A nanobody meets a thioredoxin

The starting design is a 116-residue nanobody that sits against its target, a thioredoxin from Oscillatoriales, using its CDR3 loop and part of its framework. Both the structures and the effects on binding come from a prediction model, with nothing measured.

Target: MTANPIDLTTESFKSEVIESTDPVLVDFFAPWCGPCRVMNPLVATIAQDYAGVLKVAKLNVDDAPAIASQYKITAIPSLLVFRNGEVIEHLPGLISQAKLKERLQSLGLAPTALV

Starting nanobody: EVQLVESGGGLVQAGGSLGLSCSASGLLISKTEVGWYRQAPGKQREFVARIETDGTIEYADTVKGRFTISRDNAKNTVYLQMNSLKPEDTAVYYCSSLYDGEIIYWGQGTLVTVSS

Here is the predicted structure of the unmutated complex.
């Protein structure tokens, strides 16, 4: 079974992110954003590597401007980590896979043991 | 902290002209790619114009020949001169900066309404 990032909408954000029993990594992006497209394979890899311990989701800021405004997203890509409905990490800009895994480990999150 | 503040929006008749400006703080526009995007109600944000640090300029096909992007590095300000405006140009216009190829910032936007 392949774990893929969840595509969020304004309507699904509360249930998928705020009410999640797992921590959630949300990638705030837009289709017109070049660096955001560079981030796509990284976000997909994280979804696979952390399946079962971290929910990974994406939010197009143009489809959900109220959510983007609520979390003061004025730059993209931006990765936010939610736990118990609260933002516990905010990573603006491109980030390497190694650096992101370091940040997740500092939050107590480790990859699932996969082959 | 990076801030981009757009100004100059307003109501203008079709065929008219309007100039937008964008003041930057927290970064030097001479060291970034700067540009303009716009978003009409209910639509995705779309590219309008870009100027690179080396002066290379790009425009969306829909605005070529009508819009001119420029910058004043001494004032840390980016401009968009819009001529021959059409109702289809009605949108919130966002100044943007692509910093170091890694992150795009934008401001709060300024509304341009073009009446027929």
């Amino acid at each position: 079974m392949t774990a893929n990032p969840i595509d969020l909408t304004t309507e699904s954000f509360k249930s998928e992110v705020i009410e999640s029993t797992d921590p959630v990594l949300v990638d705030f992006f837009a289709p017109w954003c070049g660096p955001c497209r560079v981030m796509n394979p990284l976000v997909a890899t994280i979804a696979q590597d952390y399946a079962g311990v971290l929910k990974v989701a994406k939010l197009n800021v143009d489809d959900a401007p109220a959510i983007a405004s609520q979390y003061k997203i004025t730059a993209i890509p931006s990765l936010l980590v939610f736990r118990n409905g609260e933002v516990i990490e905010h990573l603006p800009g491109l980030i390497s896979q190694a650096k992101l895994k370091e940040r997740l480990q500092s939050l107590g999150l480790a990859p699932t043991a996969l082959v | 902290e990076v801030q981009l503040v757009e100004s100059g929006g307003g109501l203008v008749q079709a065929g008219g002209s309007l100039g937008l400006s964008c003041s930057a703080s927290g970064l030097l526009i001479s060291k970034t790619e700067v540009g303009w995007y716009r978003q009409a109600p209910g639509k995705q944000r779309e590219f309008v114009a870009r100027i690179e640090t080396d002066g290379t300029i790009e425009y969306a096909d829909t605005v070529k020949g009508r819009f001119t992007i420029s910058r004043d590095n001494a004032k840390n300000t980016v401009y968009l001169q819009m001529n021959s405006l059409k109702p289809e140009d009605t949108a919130v216009y966002y100044c943007s900066s692509l910093y170091d190829g890694e992150i795009i910032y934008w401001g709060q936007g300024t509304l341009v309404t073009v009446s027929s």

Numbering runs sequentially along each chain, not by an antibody scheme. The binder's CDR3 lies along target residues A75, I76 and P92 to L94. Binder Y37, R45, I104 and W106 gather around target W32, while binder Q44 and R45 reach target N60, D62 and D63. Each candidate makes its swaps in the running best, initially this design.

Problem: Binder I104 packs against target W32, C33 and P35 and shares a backbone hydrogen bond with target I76. Binder Y105 rests on target A75. What follows from I to Y at position 104 and Y to N at position 105?

Solution: Predicted affinity decreases sharply, and no reliable pose emerges. Tyrosine may be too bulky at 104, though either swap could be responsible.

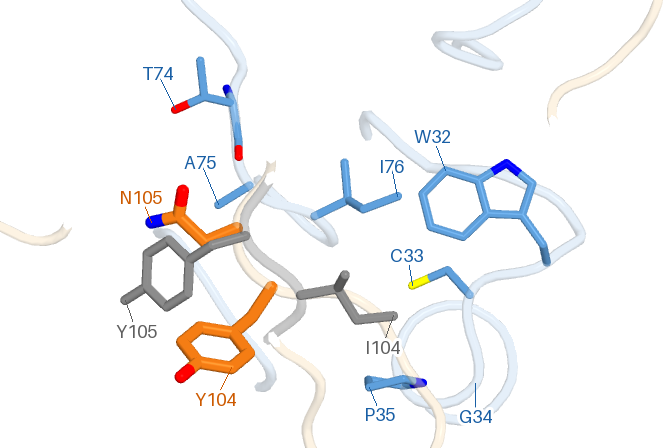
I to Y at 104 and Y to N at 105, overlaid on the earlier pose near target W32 and A75, with old side chains gray, new ones orange and target residues blue. The close-ups each come from a single predicted structure, whose polar contacts are dashed; the discussion ignores those that don't recur across predictions.

Problem: Binder L98 touches target P35, and binder I103 covers target A75, P92 and G93. What about L to I at position 98 with I to M at position 103?

Solution: The candidate is expected to be a much weaker binder, and its placement is uncertain. Both residues stay hydrophobic, so shape probably matters too.

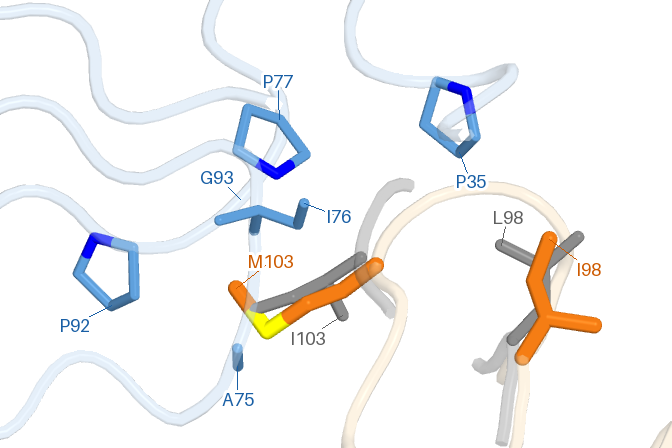
L to I at 98 and I to M at 103, near target P35 and P92.

Problem: How do I to T at position 104, beside target W32, and Y to T at position 105, on target A75, fare?

Solution: The modelled interface deteriorates badly, with no dependable pose. Small, polar threonines may cover these nonpolar surfaces poorly.

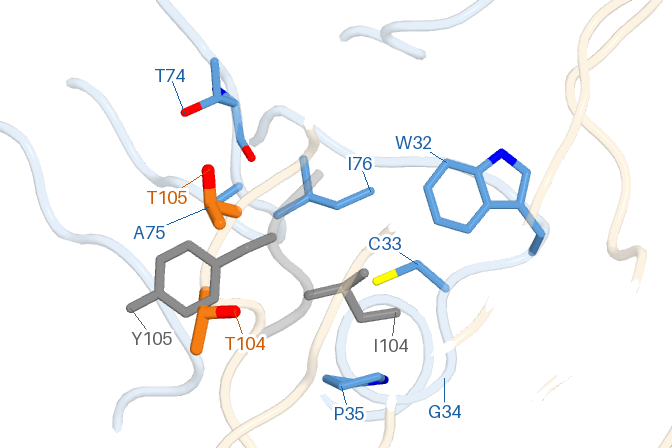
Threonines at 104 and 105, overlaid on the earlier pose near target W32 and A75.

Problem: Binder I103 and Y105 both touch target A75. What comes of I to T at position 103 and Y to F at position 105?

Solution: This candidate underperforms in silico. F105 still rests on target A75, but T103 keeps only target G93. The lost packing against A75 and P92 is a plausible cause, although tyrosine's hydroxyl goes too.

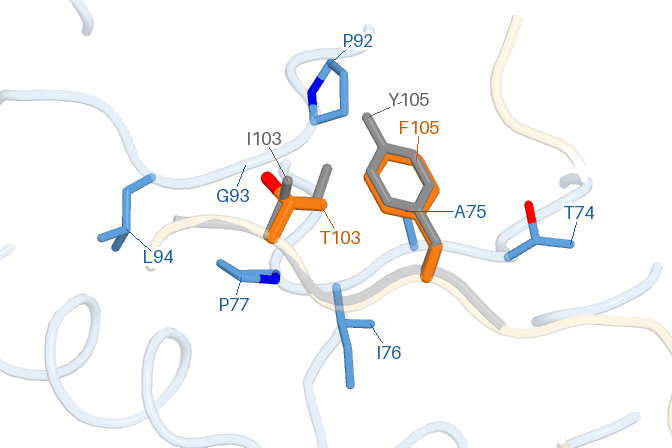
I to T at 103 and Y to F at 105, near target A75, P92 and G93.

Problem: Binder G101 grazes target P35 and L94. What if G to A at position 101 accompanies Y to L at position 105, over target A75?

Solution: Predicted affinity falls steeply, and the model cannot settle on a pose. Losing the aromatic ring may matter, but its effect is not isolated.

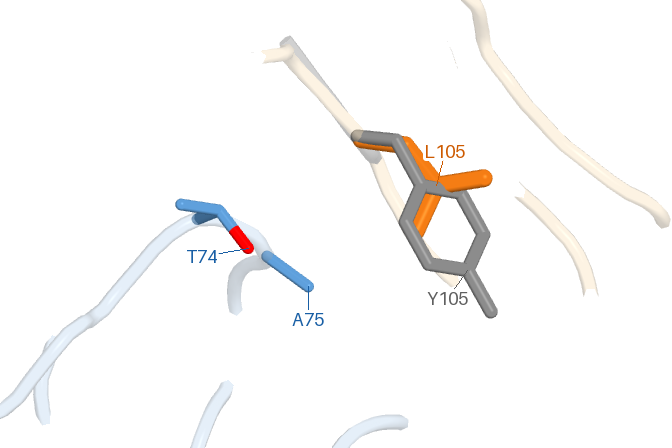
Y to L at 105, near target T74 and A75.

Problem: Consider I to V at position 104, against target W32, and Y to S at position 105, against target A75. How does the interface respond?

Solution: The modelled interface deteriorates greatly, leaving the pose in doubt. Both side chains shrink, which probably reduces the surface they bury.

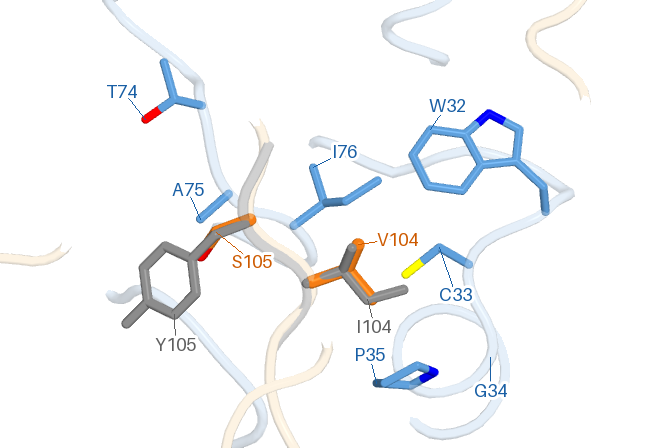
I to V at 104 and Y to S at 105, near target W32 and A75.

Problem: Binder E102 packs against target L94, and their backbones share a hydrogen bond. What results from E to F at position 102 plus Y to T at position 105, on target A75?

Solution: A far weaker binder is expected, with no trustworthy placement. Phenylalanine could suit a leucine neighbour in principle, but any benefit is invisible in this pairing.

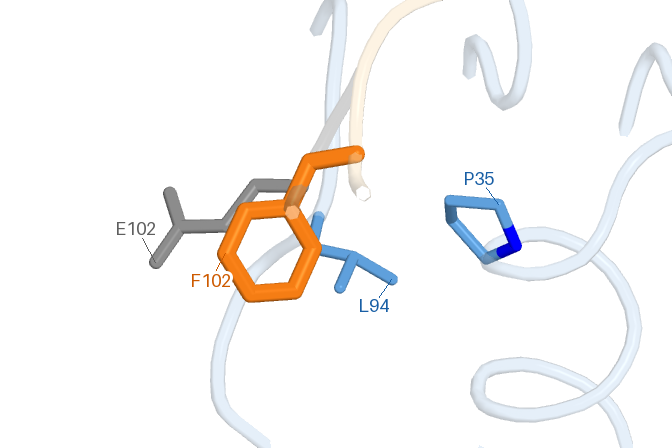
E to F at 102, near target P35 and L94.

Problem: Binder I103 faces target P92, and binder I104 faces target W32. What do I to L at position 103 and I to V at position 104 do?

Solution: The candidate underperforms heavily in silico and lacks a convincing pose. Even these conservative swaps cost a lot together, suggesting a close fit.

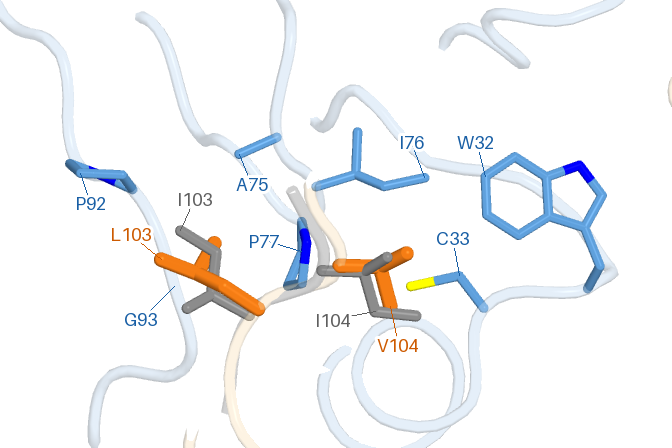
I to L at 103 and I to V at 104, near target W32 and P92.

Problem: On either side of target A75, what happens with I to V at position 103 and Y to V at position 105?

Solution: Predicted affinity drops a long way, and the binding position becomes unclear. Valines may be too short to enclose that alanine.

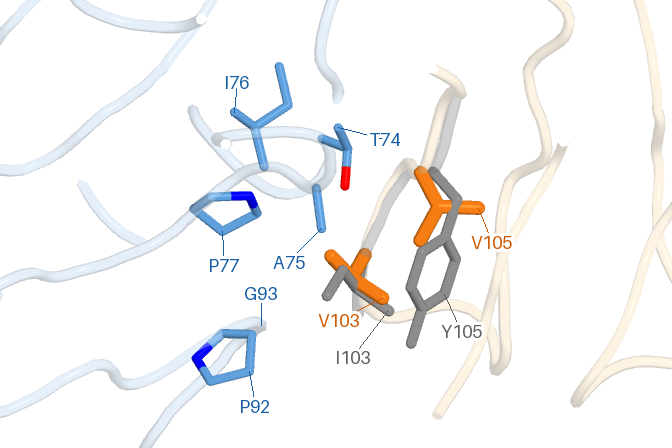
Valines at 103 and 105, near target A75 and P92.

Problem: Binder G101 skims target L94, while binder I103 spans target A75, P92 and G93. How about G to L at position 101 and I to Y at position 103?

Solution: The modelled interface deteriorates severely. L101 still only brushes target P35 and L94, and Y103 retains just target G93. The ring apparently cannot settle where isoleucine does.

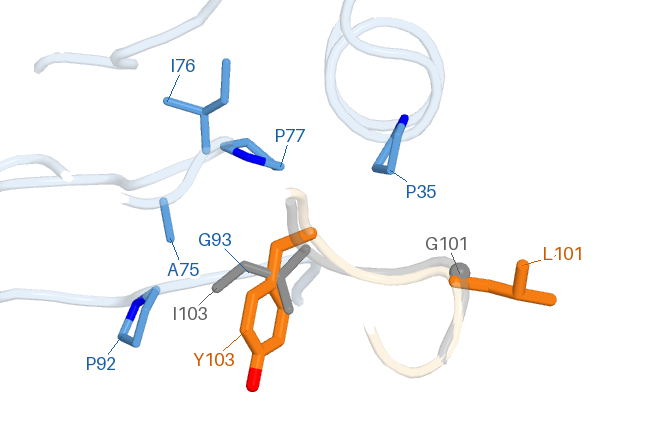
G to L at 101 and I to Y at 103, near target P35, P92 and G93.

Problem: Binder I104 bonds to the backbone of target I76, and binder Y105 meets target A75. Where do I to P at position 104 and Y to E at position 105 lead?

Solution: This is expected to be a much weaker binder, with no clear pose. Proline has no backbone NH to donate, and glutamate puts charge by a nonpolar contact, so both could contribute.

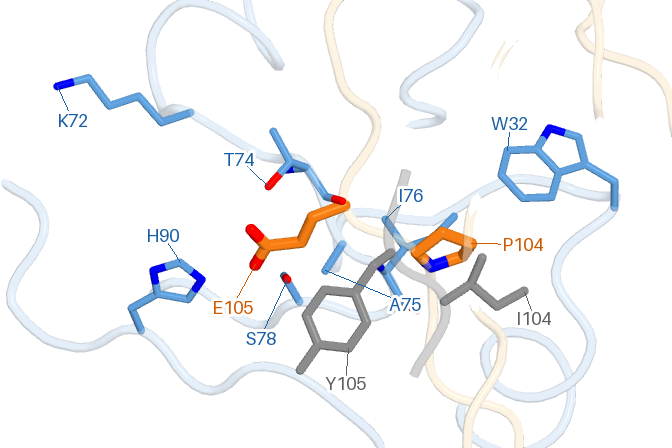
I to P at 104 and Y to E at 105, overlaid on the earlier pose near target W32, A75 and I76.

Problem: Binder L98 and I103 lean on target P35 and P92, respectively. What is the effect of L to D at position 98 and I to K at position 103?

Solution: Predicted affinity decreases drastically, and docking is unreliable. Charged groups are probably costly to bury against prolines.

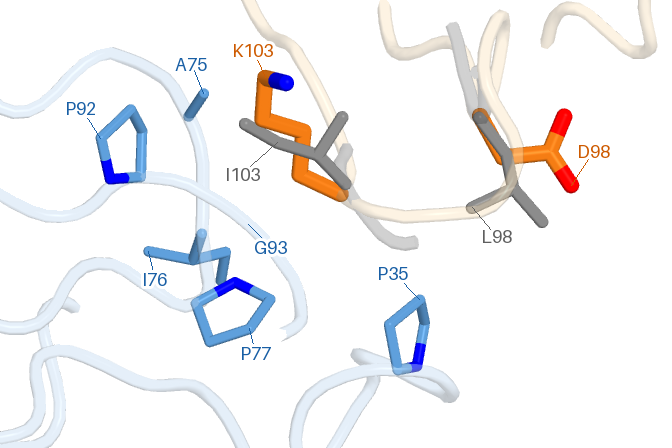
L to D at 98 and I to K at 103, near target P35 and P92.

Problem: Binder L98 and I104 share target P35. How does L to V at position 98 work with I to V at position 104?

Solution: The candidate trails far behind in silico. V104 preserves isoleucine's contacts, backbone bond included, but V98 has no stable contact. Position 98 may need leucine's reach, though valine at 104 could also pack more loosely.

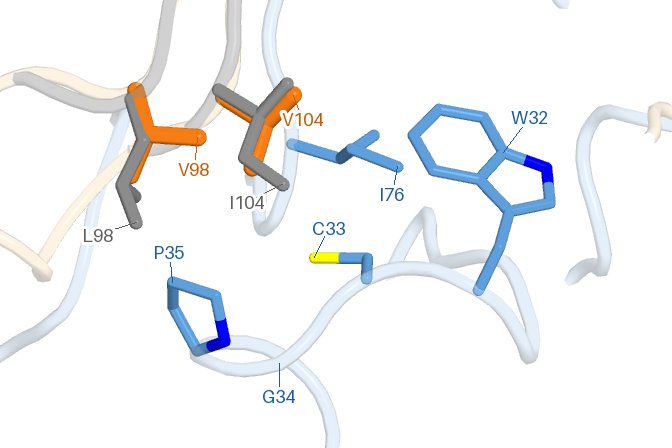
Valines at 98 and 104, near target W32 and P35.

Problem: Binder E102 lies against target L94, and binder I103 against target A75, P92 and G93. What about E to L at position 102 and I to L at position 103?

Solution: Predicted affinity decreases. Yet L102 keeps its packing and backbone bond, and L103 adds target I76 and P77 to the existing contacts. The contacts do not explain the loss.

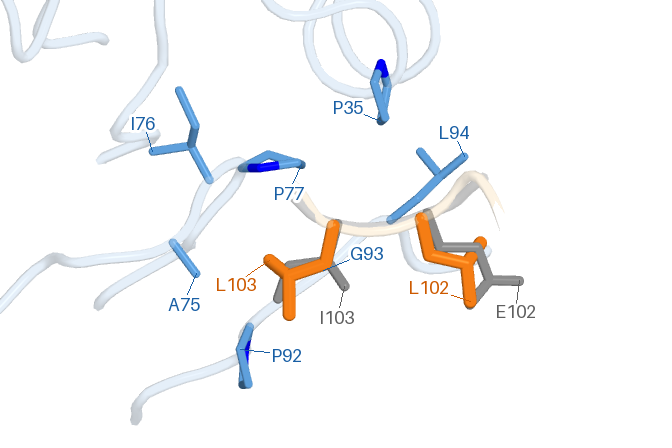
Leucines at 102 and 103, near target A75, P92 and L94.

Problem: Binder G101 hardly reaches target P35, whereas binder I104 packs against it. What follows from G to L at position 101 and I to A at position 104?

Solution: The modelled interface deteriorates markedly, and the pose is unresolved. Alanine likely leaves a gap beside target W32, though leucine may share the blame.

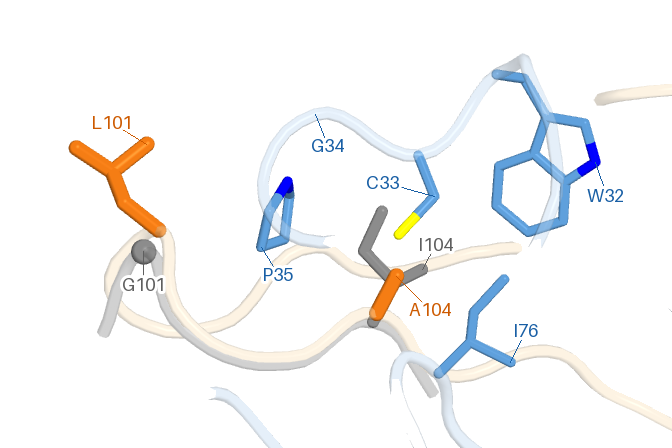
G to L at 101 and I to A at 104, near target W32 and P35.

Problem: What comes of I to L at position 104, by target W32, and Y to G at position 105, by target A75?

Solution: The candidate underperforms by a wide margin in silico, without a credible pose. Glycine removes the side chain covering A75 and may loosen the loop, while leucine's own effect is unknown.

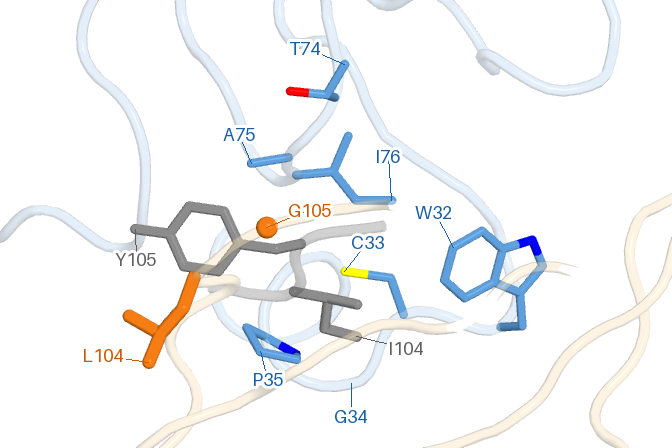
I to L at 104 and Y to G at 105, overlaid on the earlier pose near target W32 and A75.

Problem: Binder T53, in CDR2, has no lasting target contact, and binder G101 just brushes target P35 and L94. How do T to S at position 53 and G to D at position 101 fare?

Solution: Predicted affinity increases, and both swaps enter the running best. S53 makes no stable contact and D101 remains peripheral, but binder Q39 gains a hydrogen bond to the backbone of target D62. The benefit may be indirect and cannot be assigned to either swap.

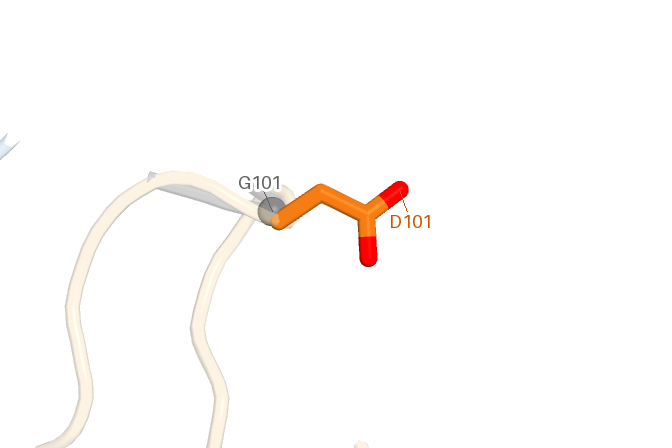
G to D at 101, with no target residue close enough to draw.

Problem: Neither binder V34, in CDR1, nor binder Y99, in CDR3, touches the target consistently. What happens with V to M at position 34 and Y to V at position 99?

Solution: The modelled interface improves, and both swaps are kept. Neither new residue makes a stable target contact, and binder Q39 loses its bond to target D62. Contacts do not account for the gain, which might reflect better support for the loop.

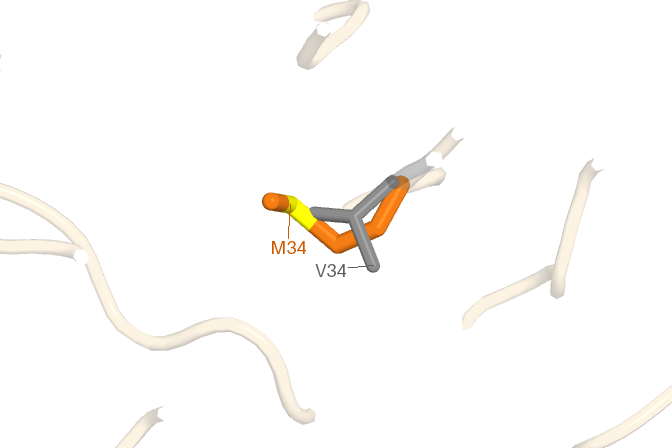
V to M at 34, with no target residue close enough to draw.

The best design overall carries M34, S53, V99 and D101. It has a confidently modelled interface and is expected to be a much stronger binder than the start, despite making the same contacts.

Final nanobody: EVQLVESGGGLVQAGGSLGLSCSASGLLISKTEMGWYRQAPGKQREFVARIESDGTIEYADTVKGRFTISRDNAKNTVYLQMNSLKPEDTAVYYCSSLVDDEIIYWGQGTLVTVSS

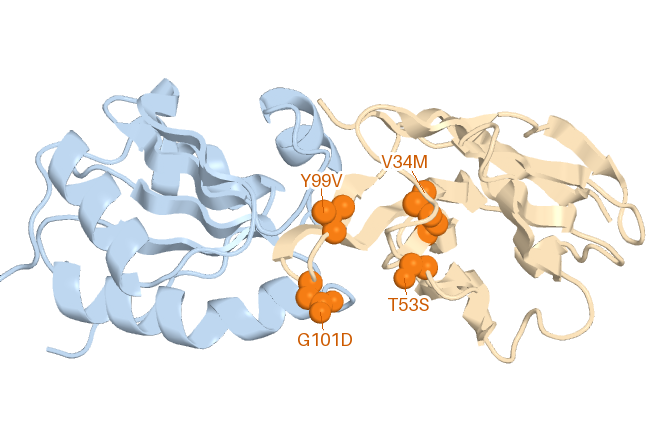
The final complex, with the target pale blue, the binder pale orange and the changed side chains as orange spheres.

For this target, the predictions favor a closely fitted hydrophobic CDR3: leucine at 98 on target P35, isoleucine at 103 across target A75, P92 and G93, isoleucine at 104 against target W32, C33 and P35, and probably an aromatic ring at 105 over target A75. Binder E102, I104 and W106 hold backbone hydrogen bonds to target L94, I76 and T74, respectively. In the untested framework contacts, aromatic Y37 and W106 pack on target W32, Q44 hydrogen-bonds to target N60 and D63, and positively charged R45 forms a salt bridge with target D62.

The predictions argue against shrinking, enlarging, charging or even reshaping the hydrophobic CDR3 contacts, with the caveat that every swap was tried in a pair. They favor preserving that core and exploring positions at its edge or away from the target.